Side-chain substitutions in a nanobody against a Thermofilaceae thioredoxin domain-containing protein

The site on this thioredoxin domain-containing protein from Thermofilaceae mixes aromatic and aliphatic side chains with charged groups and exposed loop backbone. A binder has to cover the nonpolar surface without leaving buried polar groups unpaired. All structures and outcomes here are computed, so the effects are plausible but have not been checked by measurement.

Target sequence: MGVRCVPTVILFKAAHRYIFWCLEVGLLDVSVEQAENYLRSMRVVVLDFYAEWCIPCKAVEEVLDQVSKAFRSSTDVAFLRIDVDRDKRAVERFEVYGLPTVIVFQKGLEVRRFTGVPRNFAIELARLIKSLS

Starting nanobody sequence: QVQLQESGGGLVQAGGSLRLSCAASGITISNSSLAWYRQTPGKQRERIAIIIPSGIAVYVDSVKGRFTISRDDAKNTMYLQMNSLIPEDTAVYYCNLIDFGWEGSEQFWGRGTQVTVSS

The two are predicted to dock like this:
């Protein structure tokens, strides 16, 4: 996973200030609380739920890694994942009762939920993100 | 192919206990989420408890502290221990299995078992 930073110049009382705004590129491991912060601030959030015992979750992660690269220049889309065993609040908060599960949010509202490893997952997900961005 | 068979229902006095069992065949439950639903006449089926493969369980408020869902993957069976029963718990109880696989998810249902709690 990488980090992309953009320098932003603002002028304050005739002085130049550089503000570096950084967005992590790729699939970011988060807690439920951290995910909530992204849900409040990002236009589109792709939230992956996984556990180490979940064999098909590995296939979903490979797809998400590839799809996230297609959106690496976008500052409007975040790709996150939560380990449901590490943060047990995730199951009840997001109603995740099976794995793999990927939920897509627009402006903090759930708009699509993918369960298992659906056919054409990469294509469907990429099309959905483009339509929401 | 996949079959879920509930057992353990019946008539019980208020304050009593029952243990429901759901035996699965045609599928190994170890990678599945398992749930208990109940339904009273004229109402929609309500999920009251669910347990995921890791053992994390979630309950609706009306049964928290009285009911316990558990799984025995070696016996391919899940259970619902129902304590401190009240007449409002009278319903048909259904076993539900959610199998998340490579092609999406699939749900399987048992035929249901009647639980009747007399006052």
């Amino acid at each position: 996973m990488g980090v992309r930073c953009v320098p932003t110049v603002i002028l304050f009382k005739a002085a130049h200030r550089y503000i570096f705004w950084c967005l992590e590129v790729g699939l970011l491991d988060v807690s439920v609380e951290q995910a909530e912060n992204y849900l409040r601030s990002m236009r589109v959030v792709v939230l992956d739920f996984y556990a180490e015992w979940c064999i098909p979750c590995k296939a979903v992660e490979e797809v998400l890694d590839q799809v996230s690269k297609a959106f690496r220049s976008s500052t409007d889309v975040a790709f996150l994942r939560i380990d449901v065993d590490r943060d047990k609040r995730a199951v009840e908060r997001f109603e995740v009762y099976g794995l793999p599960t990927v939920i897509v949010f627009q402006k903090g509202l759930e708009v699509r939920r993918f369960t298992g490893v659906p056919r054409n997952f990469a294509i469907e997900l990429a099309r959905l993100i483009k339509s929401l961005s | 192919q996949v079959q879920l068979q509930e057992s353990g229902g019946g008539l019980v006095q208020a304050g009593g206990s029952l243990r429901l069992s759901c035996a699965a065949s045609g599928i190994t439950i170890s990678n599945s989420s398992l749930a208990w639903y109940r339904q009273t006449p004229g109402k929609q089926r309500e999920r009251i408890a669910i347990i995921i493969p890791s053992g994390i369980a979630v309950y609706v408020d009306s049964v928290k502290g009285r009911f316990t869902i558990s799984r025995d993957d070696a016996k391919n069976t899940m259970y619902l221990q129902m304590n401190s029963l009240i007449p409002e718990d009278t319903a048909v109880y259904y076993c539900n299995l959610i199998d998340f696989g490579w092609e999406g998810s699939e749900q399987f249902w048992g035929r249901g078992t009647q639980v009747t709690v007399s006052s």

Numbering is sequential along each chain and follows no antibody scheme. Each round modifies the incumbent, the best design so far, and is compared with it.

Round 1. The substitutions are S33G, I56L and G104I. Binder S33, in CDR1, hydrogen-bonds to the backbone of target Y97; I56, in CDR2, rests against target K88 and V91; and G104, in CDR3, grazes target T115, G116 and V117. The variant comes out far behind in the prediction. It has no reliable pose, and losing the serine hydroxyl is only one possible cause.

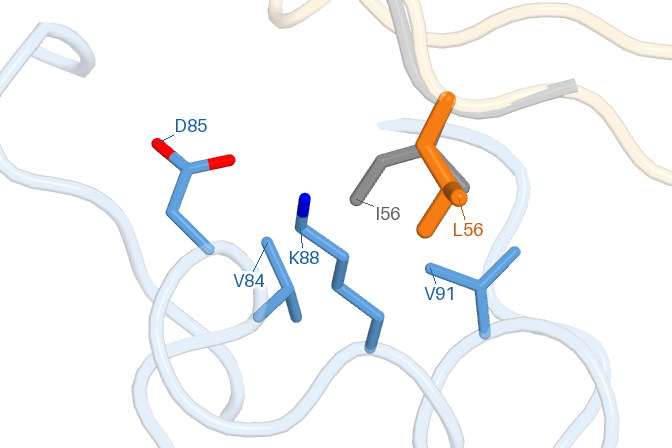
I56L is shown with target V84, D85, K88 and V91, with the old side chain gray, the new one orange and target residues blue. These views use one predicted model apiece and draw its polar contacts as dashes; the text follows the consensus of the predictions, so the two can differ.

Round 2. S54T alters a CDR2 serine that touches target W53 and hydrogen-bonds to target D85. The prediction puts it behind the incumbent, with no dependable placement. Threonine keeps the hydroxyl, so its added methyl group may fit poorly here.

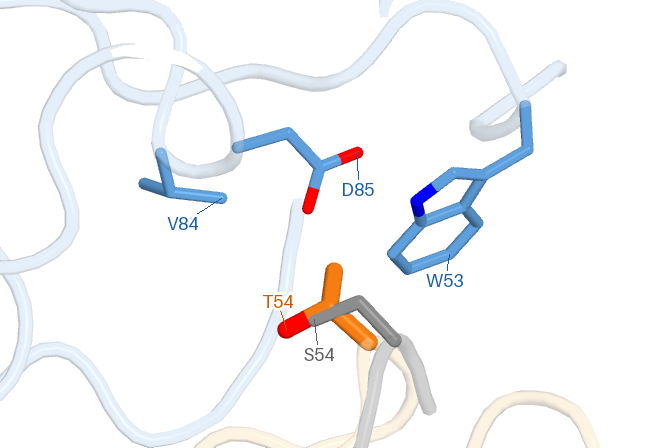
S54T is shown with target W53, V84 and D85.

Round 3. P53I in CDR2 accompanies F100M and S105Y in CDR3. Binder P53 lies against target W53, F100 contacts target G98, L99 and T115, and S105 just reaches target T115. This combination falls far behind in the prediction. Its contacts are uncertain, and the loss cannot be assigned to one substitution.

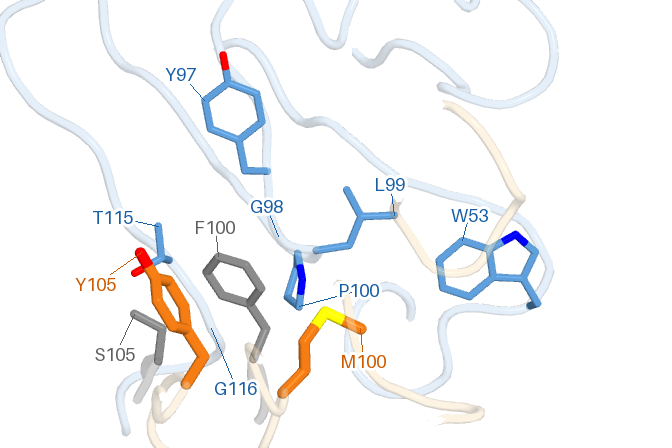
F100M and S105Y are shown with target residues including G98, L99 and T115.

Round 4. F100E, E103D and S105G all alter CDR3, where F100 covers target G98, L99 and T115, E103 skims target R119, and S105 skims target T115. The predicted result is far behind the incumbent. No clear pose emerges, although a carboxylate is plausibly a poor replacement for a ring beside target L99.

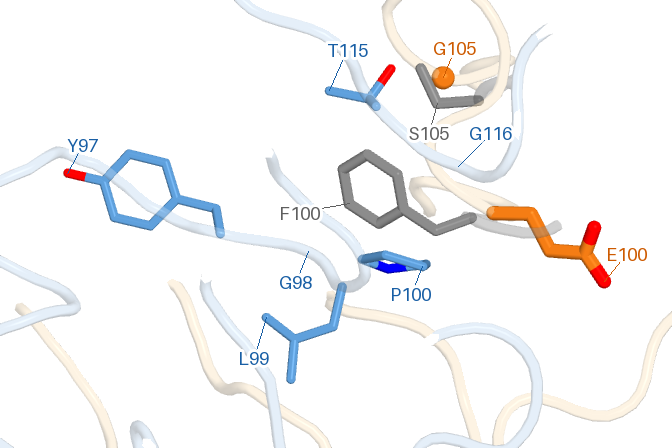
F100E and S105G are overlaid on the earlier design's pose, near target G98, L99 and T115.

Round 5. S54G and V58S in CDR2 join G101F in CDR3. Binder S54 engages target W53 and D85, V58 leans on target E92, and G101 brushes target G116 and V117. In the prediction, the variant trails far behind. Without a trustworthy structure, lost CDR2 contacts cannot be distinguished from crowding in CDR3.

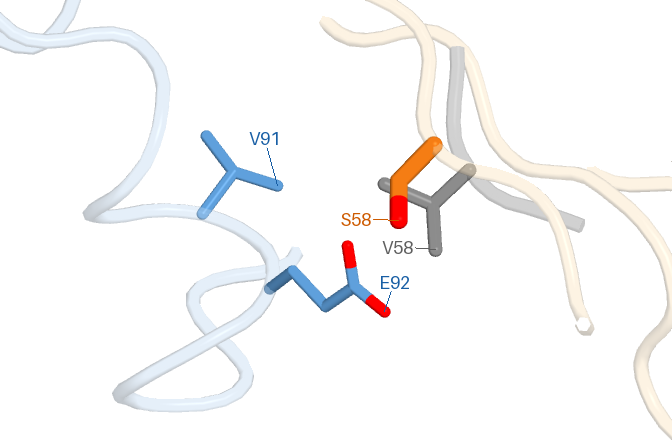
V58S is shown with target V91 and E92.

Round 6. The starting design receives N31Q, P53W and W102Y. Binder N31, in CDR1, grazes target W53, P53 rests on that same residue, and W102, in CDR3, contacts target P56, A59 and V117. The variant comes out ahead in the prediction and becomes the incumbent. Q31 now lies against target W53. Binder W53 spreads across target W53, V84, Y97, G98 and L99 and hydrogen-bonds to target D85, while binder S54 loses its hold on target W53 and D85. Y102 keeps target P56 and V117, loses A59, and forms a backbone hydrogen bond with V117. The new indole, offering a broad face and a hydrogen-bond donor, is a plausible contributor, but this round does not isolate it.

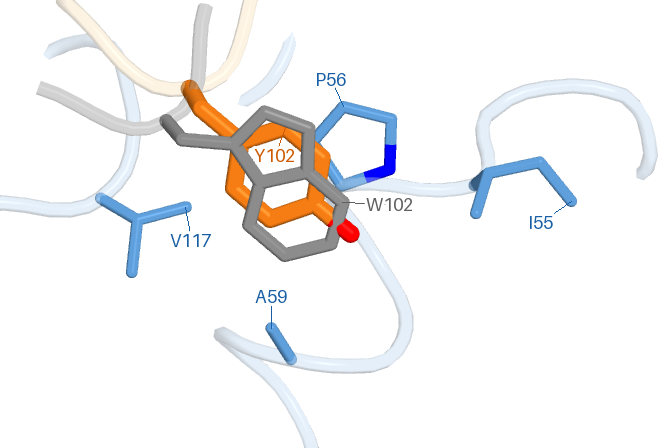
W102Y is shown with target I55, P56, A59 and V117.

Round 7. I50F, W53Y and S105Q are combined. Binder I50, in CDR2, touches target Y97, binder W53 spans the patch around target V84 and D85, and S105 lightly meets target T115. The prediction leaves this variant far behind, its position unresolved. Tyrosine may not reproduce the indole's reach, though either accompanying substitution could be responsible.

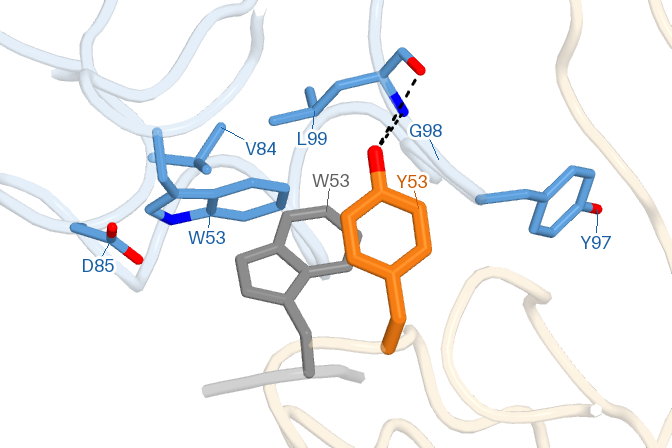
Binder W53Y is shown with target W53, V84, D85 and Y97.

Round 8. The substitutions are S33V, I52Y and G101H. Binder S33 bonds to the target Y97 backbone, I52 in CDR2 contacts target V91 and Y97, and G101 sits loosely among target P56, L99, P100, G116 and V117. The variant lands far behind in the prediction and cannot be placed reliably. A missing hydroxyl and added bulk are both possible reasons.

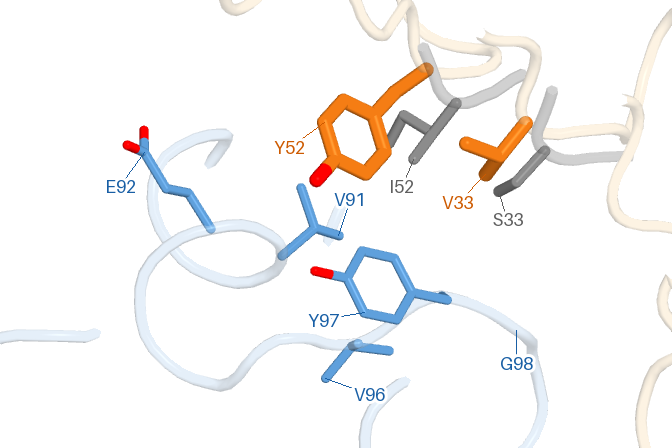
I52Y and S33V are shown with target V91, E92, V96, Y97 and G98.

Round 9. G104L adds a side chain where the binder only brushes target T115 and G116. It comes out behind in the prediction. The leucine finds no lasting contact, so it may restrict the loop's backbone while offering nothing in return.

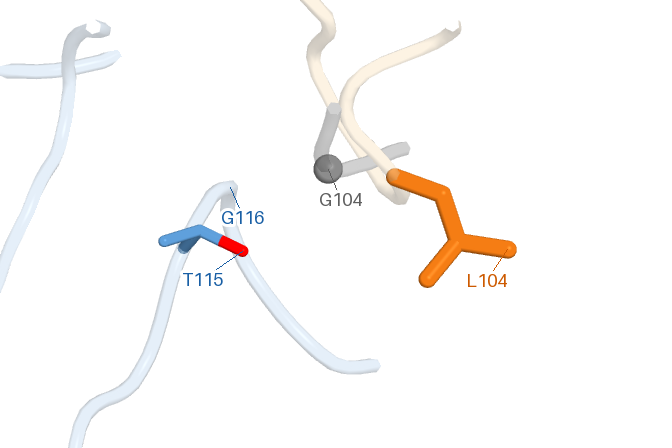
G104L is shown with target T115 and G116.

Round 10. I52L, I56V and F100H replace residues that contact, respectively, target V91 and Y97, target K88 and V91, and target Y97, G98 and L99. The prediction has the variant about level with the incumbent, which is retained. L52 keeps only target V91, and V56 only target K88. H100 meets target W53, G98 and L99, and both it and binder G101 hydrogen-bond to the target L99 backbone. Binder W53 loses target Y97 and G98. The polar gains may offset the reduced packing.

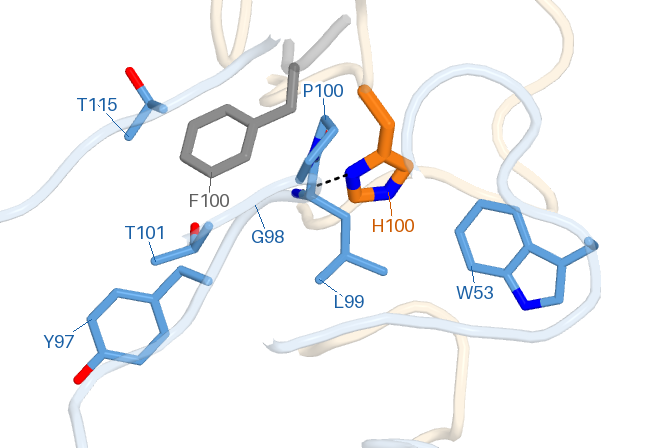
F100H is shown with target residues including W53, Y97, G98 and L99.

Round 11. Y102W restores tryptophan where tyrosine contacts target P56 and V117 and shares a backbone hydrogen bond with the latter. This substitution moves ahead in the prediction and is carried forward. W102 preserves those interactions and adds target I55 and A59, probably because the larger ring covers this nonpolar patch more fully. The round 6 gain therefore seems to arise despite W102Y.

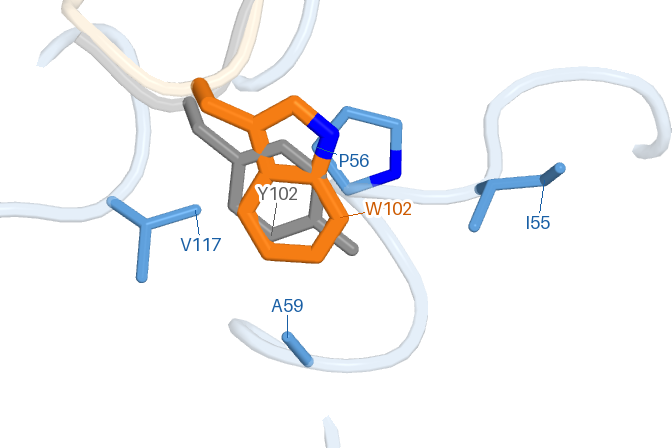
Y102W is shown with target I55, P56, A59 and V117.

Round 12. S105T adds a methyl group to a CDR3 serine that scarcely reaches target T115. The prediction places it ahead, making it the incumbent. T105 now sits against target T115, suggesting that the small branch closes a gap at the interface edge.

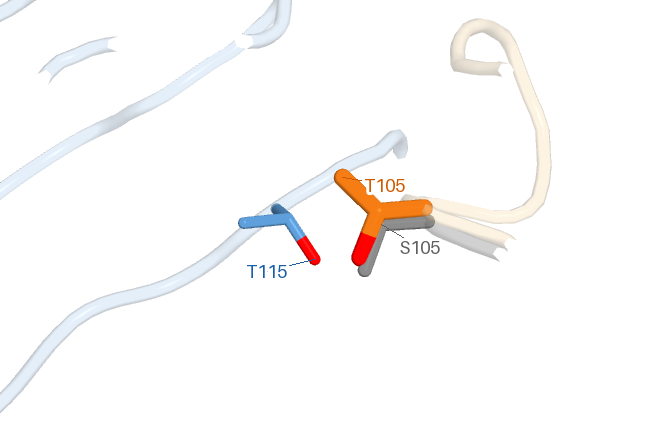
S105T is shown with target T115.

Round 13. F100I, G101I and G104S alter CDR3 together. In this incumbent, F100 contacts target W53, G98 and L99, G101 shares a backbone hydrogen bond with target L99, and G104 skims target T115 and G116. The variant drops far behind in the prediction. I100 trades target W53 for T115, I101 loses the backbone bond, and S104 makes no persistent contact. Framework R47 also loses its hydrogen bond to target Y97, W102 its packing with target V117, and T105 its packing with target T115. Such scattered losses suggest that the binder's seating shifts.

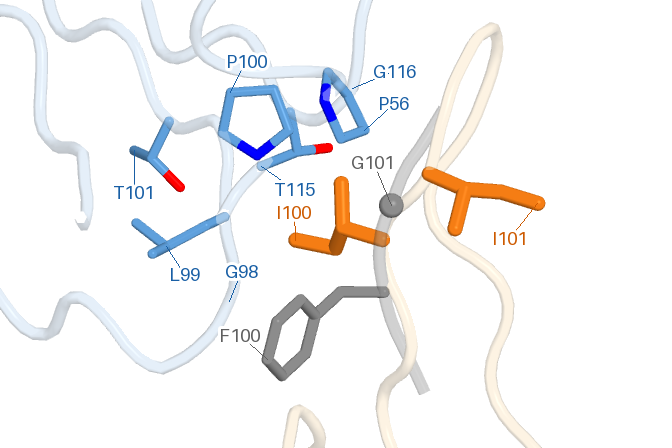
F100I and G101I are shown with target P56, G98, L99, P100 and T115.

Round 14. I50L, G101P and G104R change residues that respectively touch target Y97, bond to the target L99 backbone, and graze target T115 and G116. Together they come out far behind in the prediction, with no credible pose. Proline lacks a backbone NH and constrains the loop, which could disrupt the pairing with target L99, but its effect is not isolated.

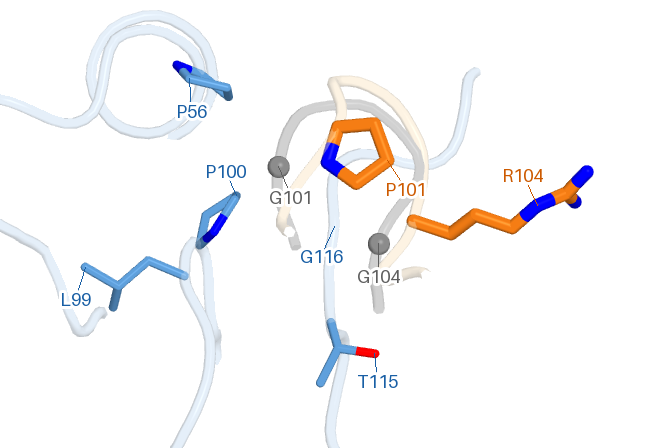
G101P and G104R are shown with target P56, L99, P100, T115 and G116.

Round 15. S54D replaces a serine that now only brushes target D85. This single substitution puts the design far behind in the prediction. The geometry is uncertain, but repulsion between the new carboxylate and target D85 is a reasonable explanation.

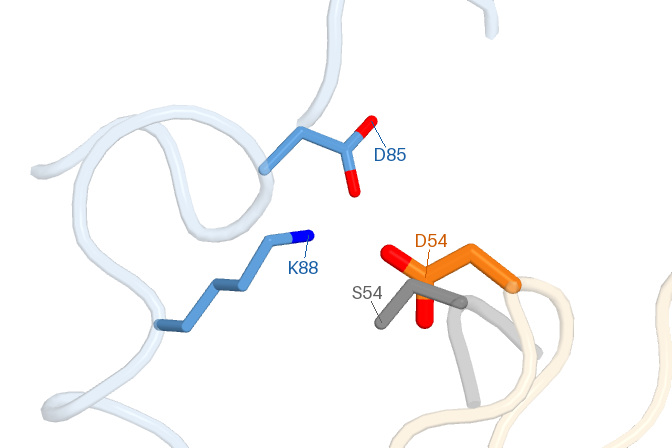
S54D is shown with target D85 and K88.

Round 16. W102F changes the residue that covers target I55, P56, A59 and V117 and bonds to the V117 backbone. The prediction ranks it far behind. F102 retains target I55, P56 and A59 but loses both interactions with V117. Also gone are the S33 packing and R47 hydrogen bond with target Y97, and the G101 bond with target L99. The smaller ring may seat the loop differently, disturbing distant contacts.

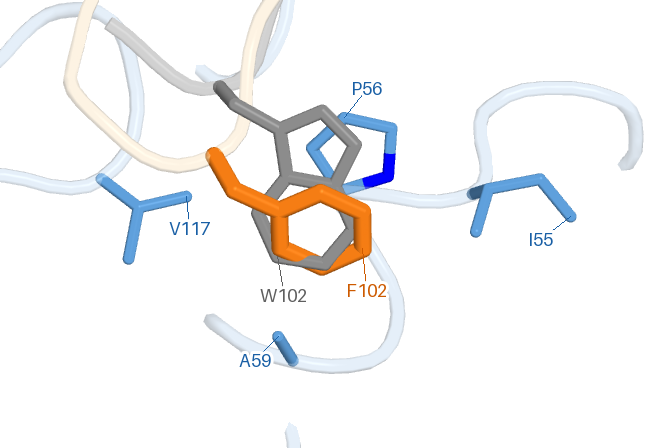
W102F is shown with target I55, P56, A59 and V117.

Round 17. G101D replaces the glycine whose backbone pairs with target L99. The variant ends up far behind in the prediction. D101 loses that bond and merely grazes target G116; binder F100 gains contact with target Y97, but R47 loses its hydrogen bond there. This close approach between backbones probably has little room for a side chain, especially a charged one.

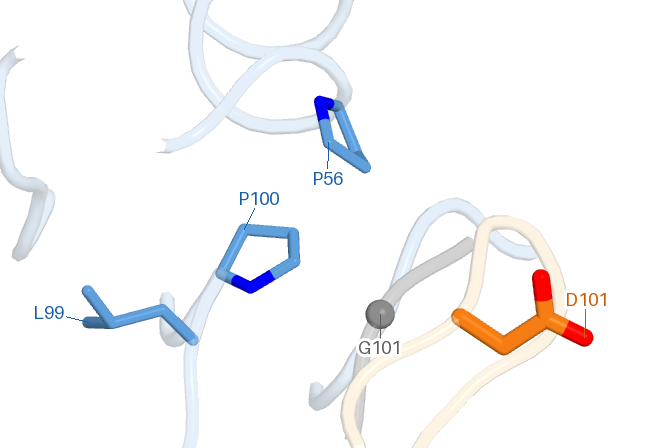
G101D is shown with target P56, L99 and P100.

Round 18. S30R in CDR1 accompanies D99L and E103D in CDR3. Binder S30 and D99 have no consistent target contact, and E103 just reaches target G116. The combination comes out ahead in the prediction and is kept. None of the new residues touches the target steadily, so the contacts do not explain the gain.

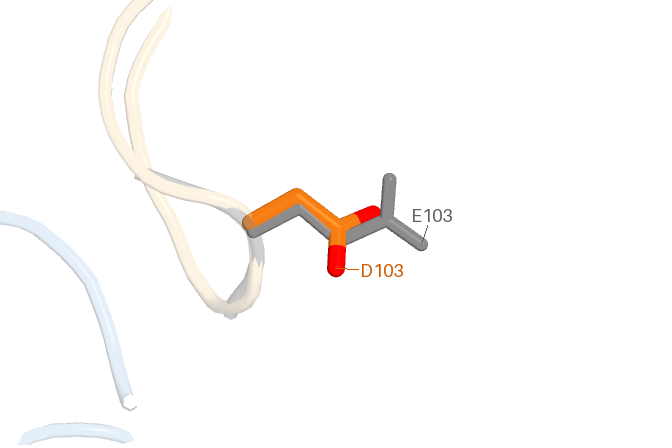
E103D is shown with no target residue close enough to draw.

The round 18 design is the overall best, far ahead of the start in the prediction and with a confidently modelled interface. It carries S30R, N31Q, P53W, D99L, E103D and S105T.

Final nanobody sequence: QVQLQESGGGLVQAGGSLRLSCAASGITIRQSSLAWYRQTPGKQRERIAIIIWSGIAVYVDSVKGRFTISRDDAKNTMYLQMNSLIPEDTAVYYCNLILFGWDGTEQFWGRGTQVTVSS

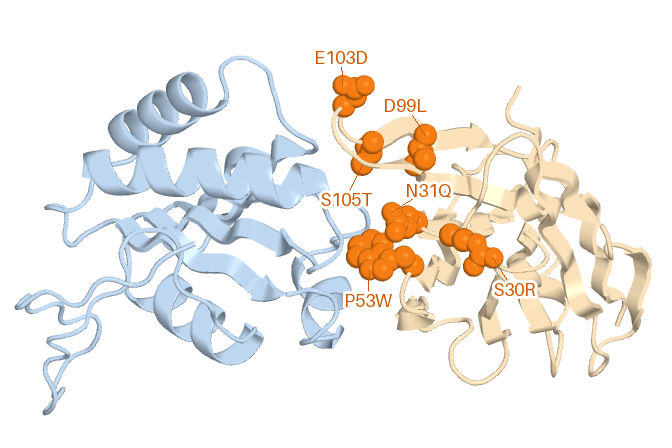
The final complex is shown with the target pale blue, the binder pale orange and side chains that differ from the start as orange spheres.

The predictions favor tryptophan at binder position 102, covering target I55, P56, A59 and V117, and glycine at 101, pairing with the target L99 backbone. They also favor threonine at 105, against target T115. Tryptophan at binder 53, reaching target V84, D85 and Y97, and glutamine at 31, against target W53, belong to the best design, although their support comes only from combined substitutions. Position 100 appears to suit a flat ring over target G98 and L99, with phenylalanine retained and histidine tolerated in one combination. Around target Y97, the best design keeps the hydrogen-bonding binder residues S33 and R47 and the aliphatic I50 and I52, while its I56 and V58 lie along the target helix bearing K88, V91 and E92.

The predictions disfavor smaller rings at binder 102, aspartate at 101, threonine or aspartate at 54, and leucine at 104. Every variant that replaces binder S33, G101 or G104 comes out behind, mostly alongside other substitutions, so the cautious choice is to keep these small residues unchanged.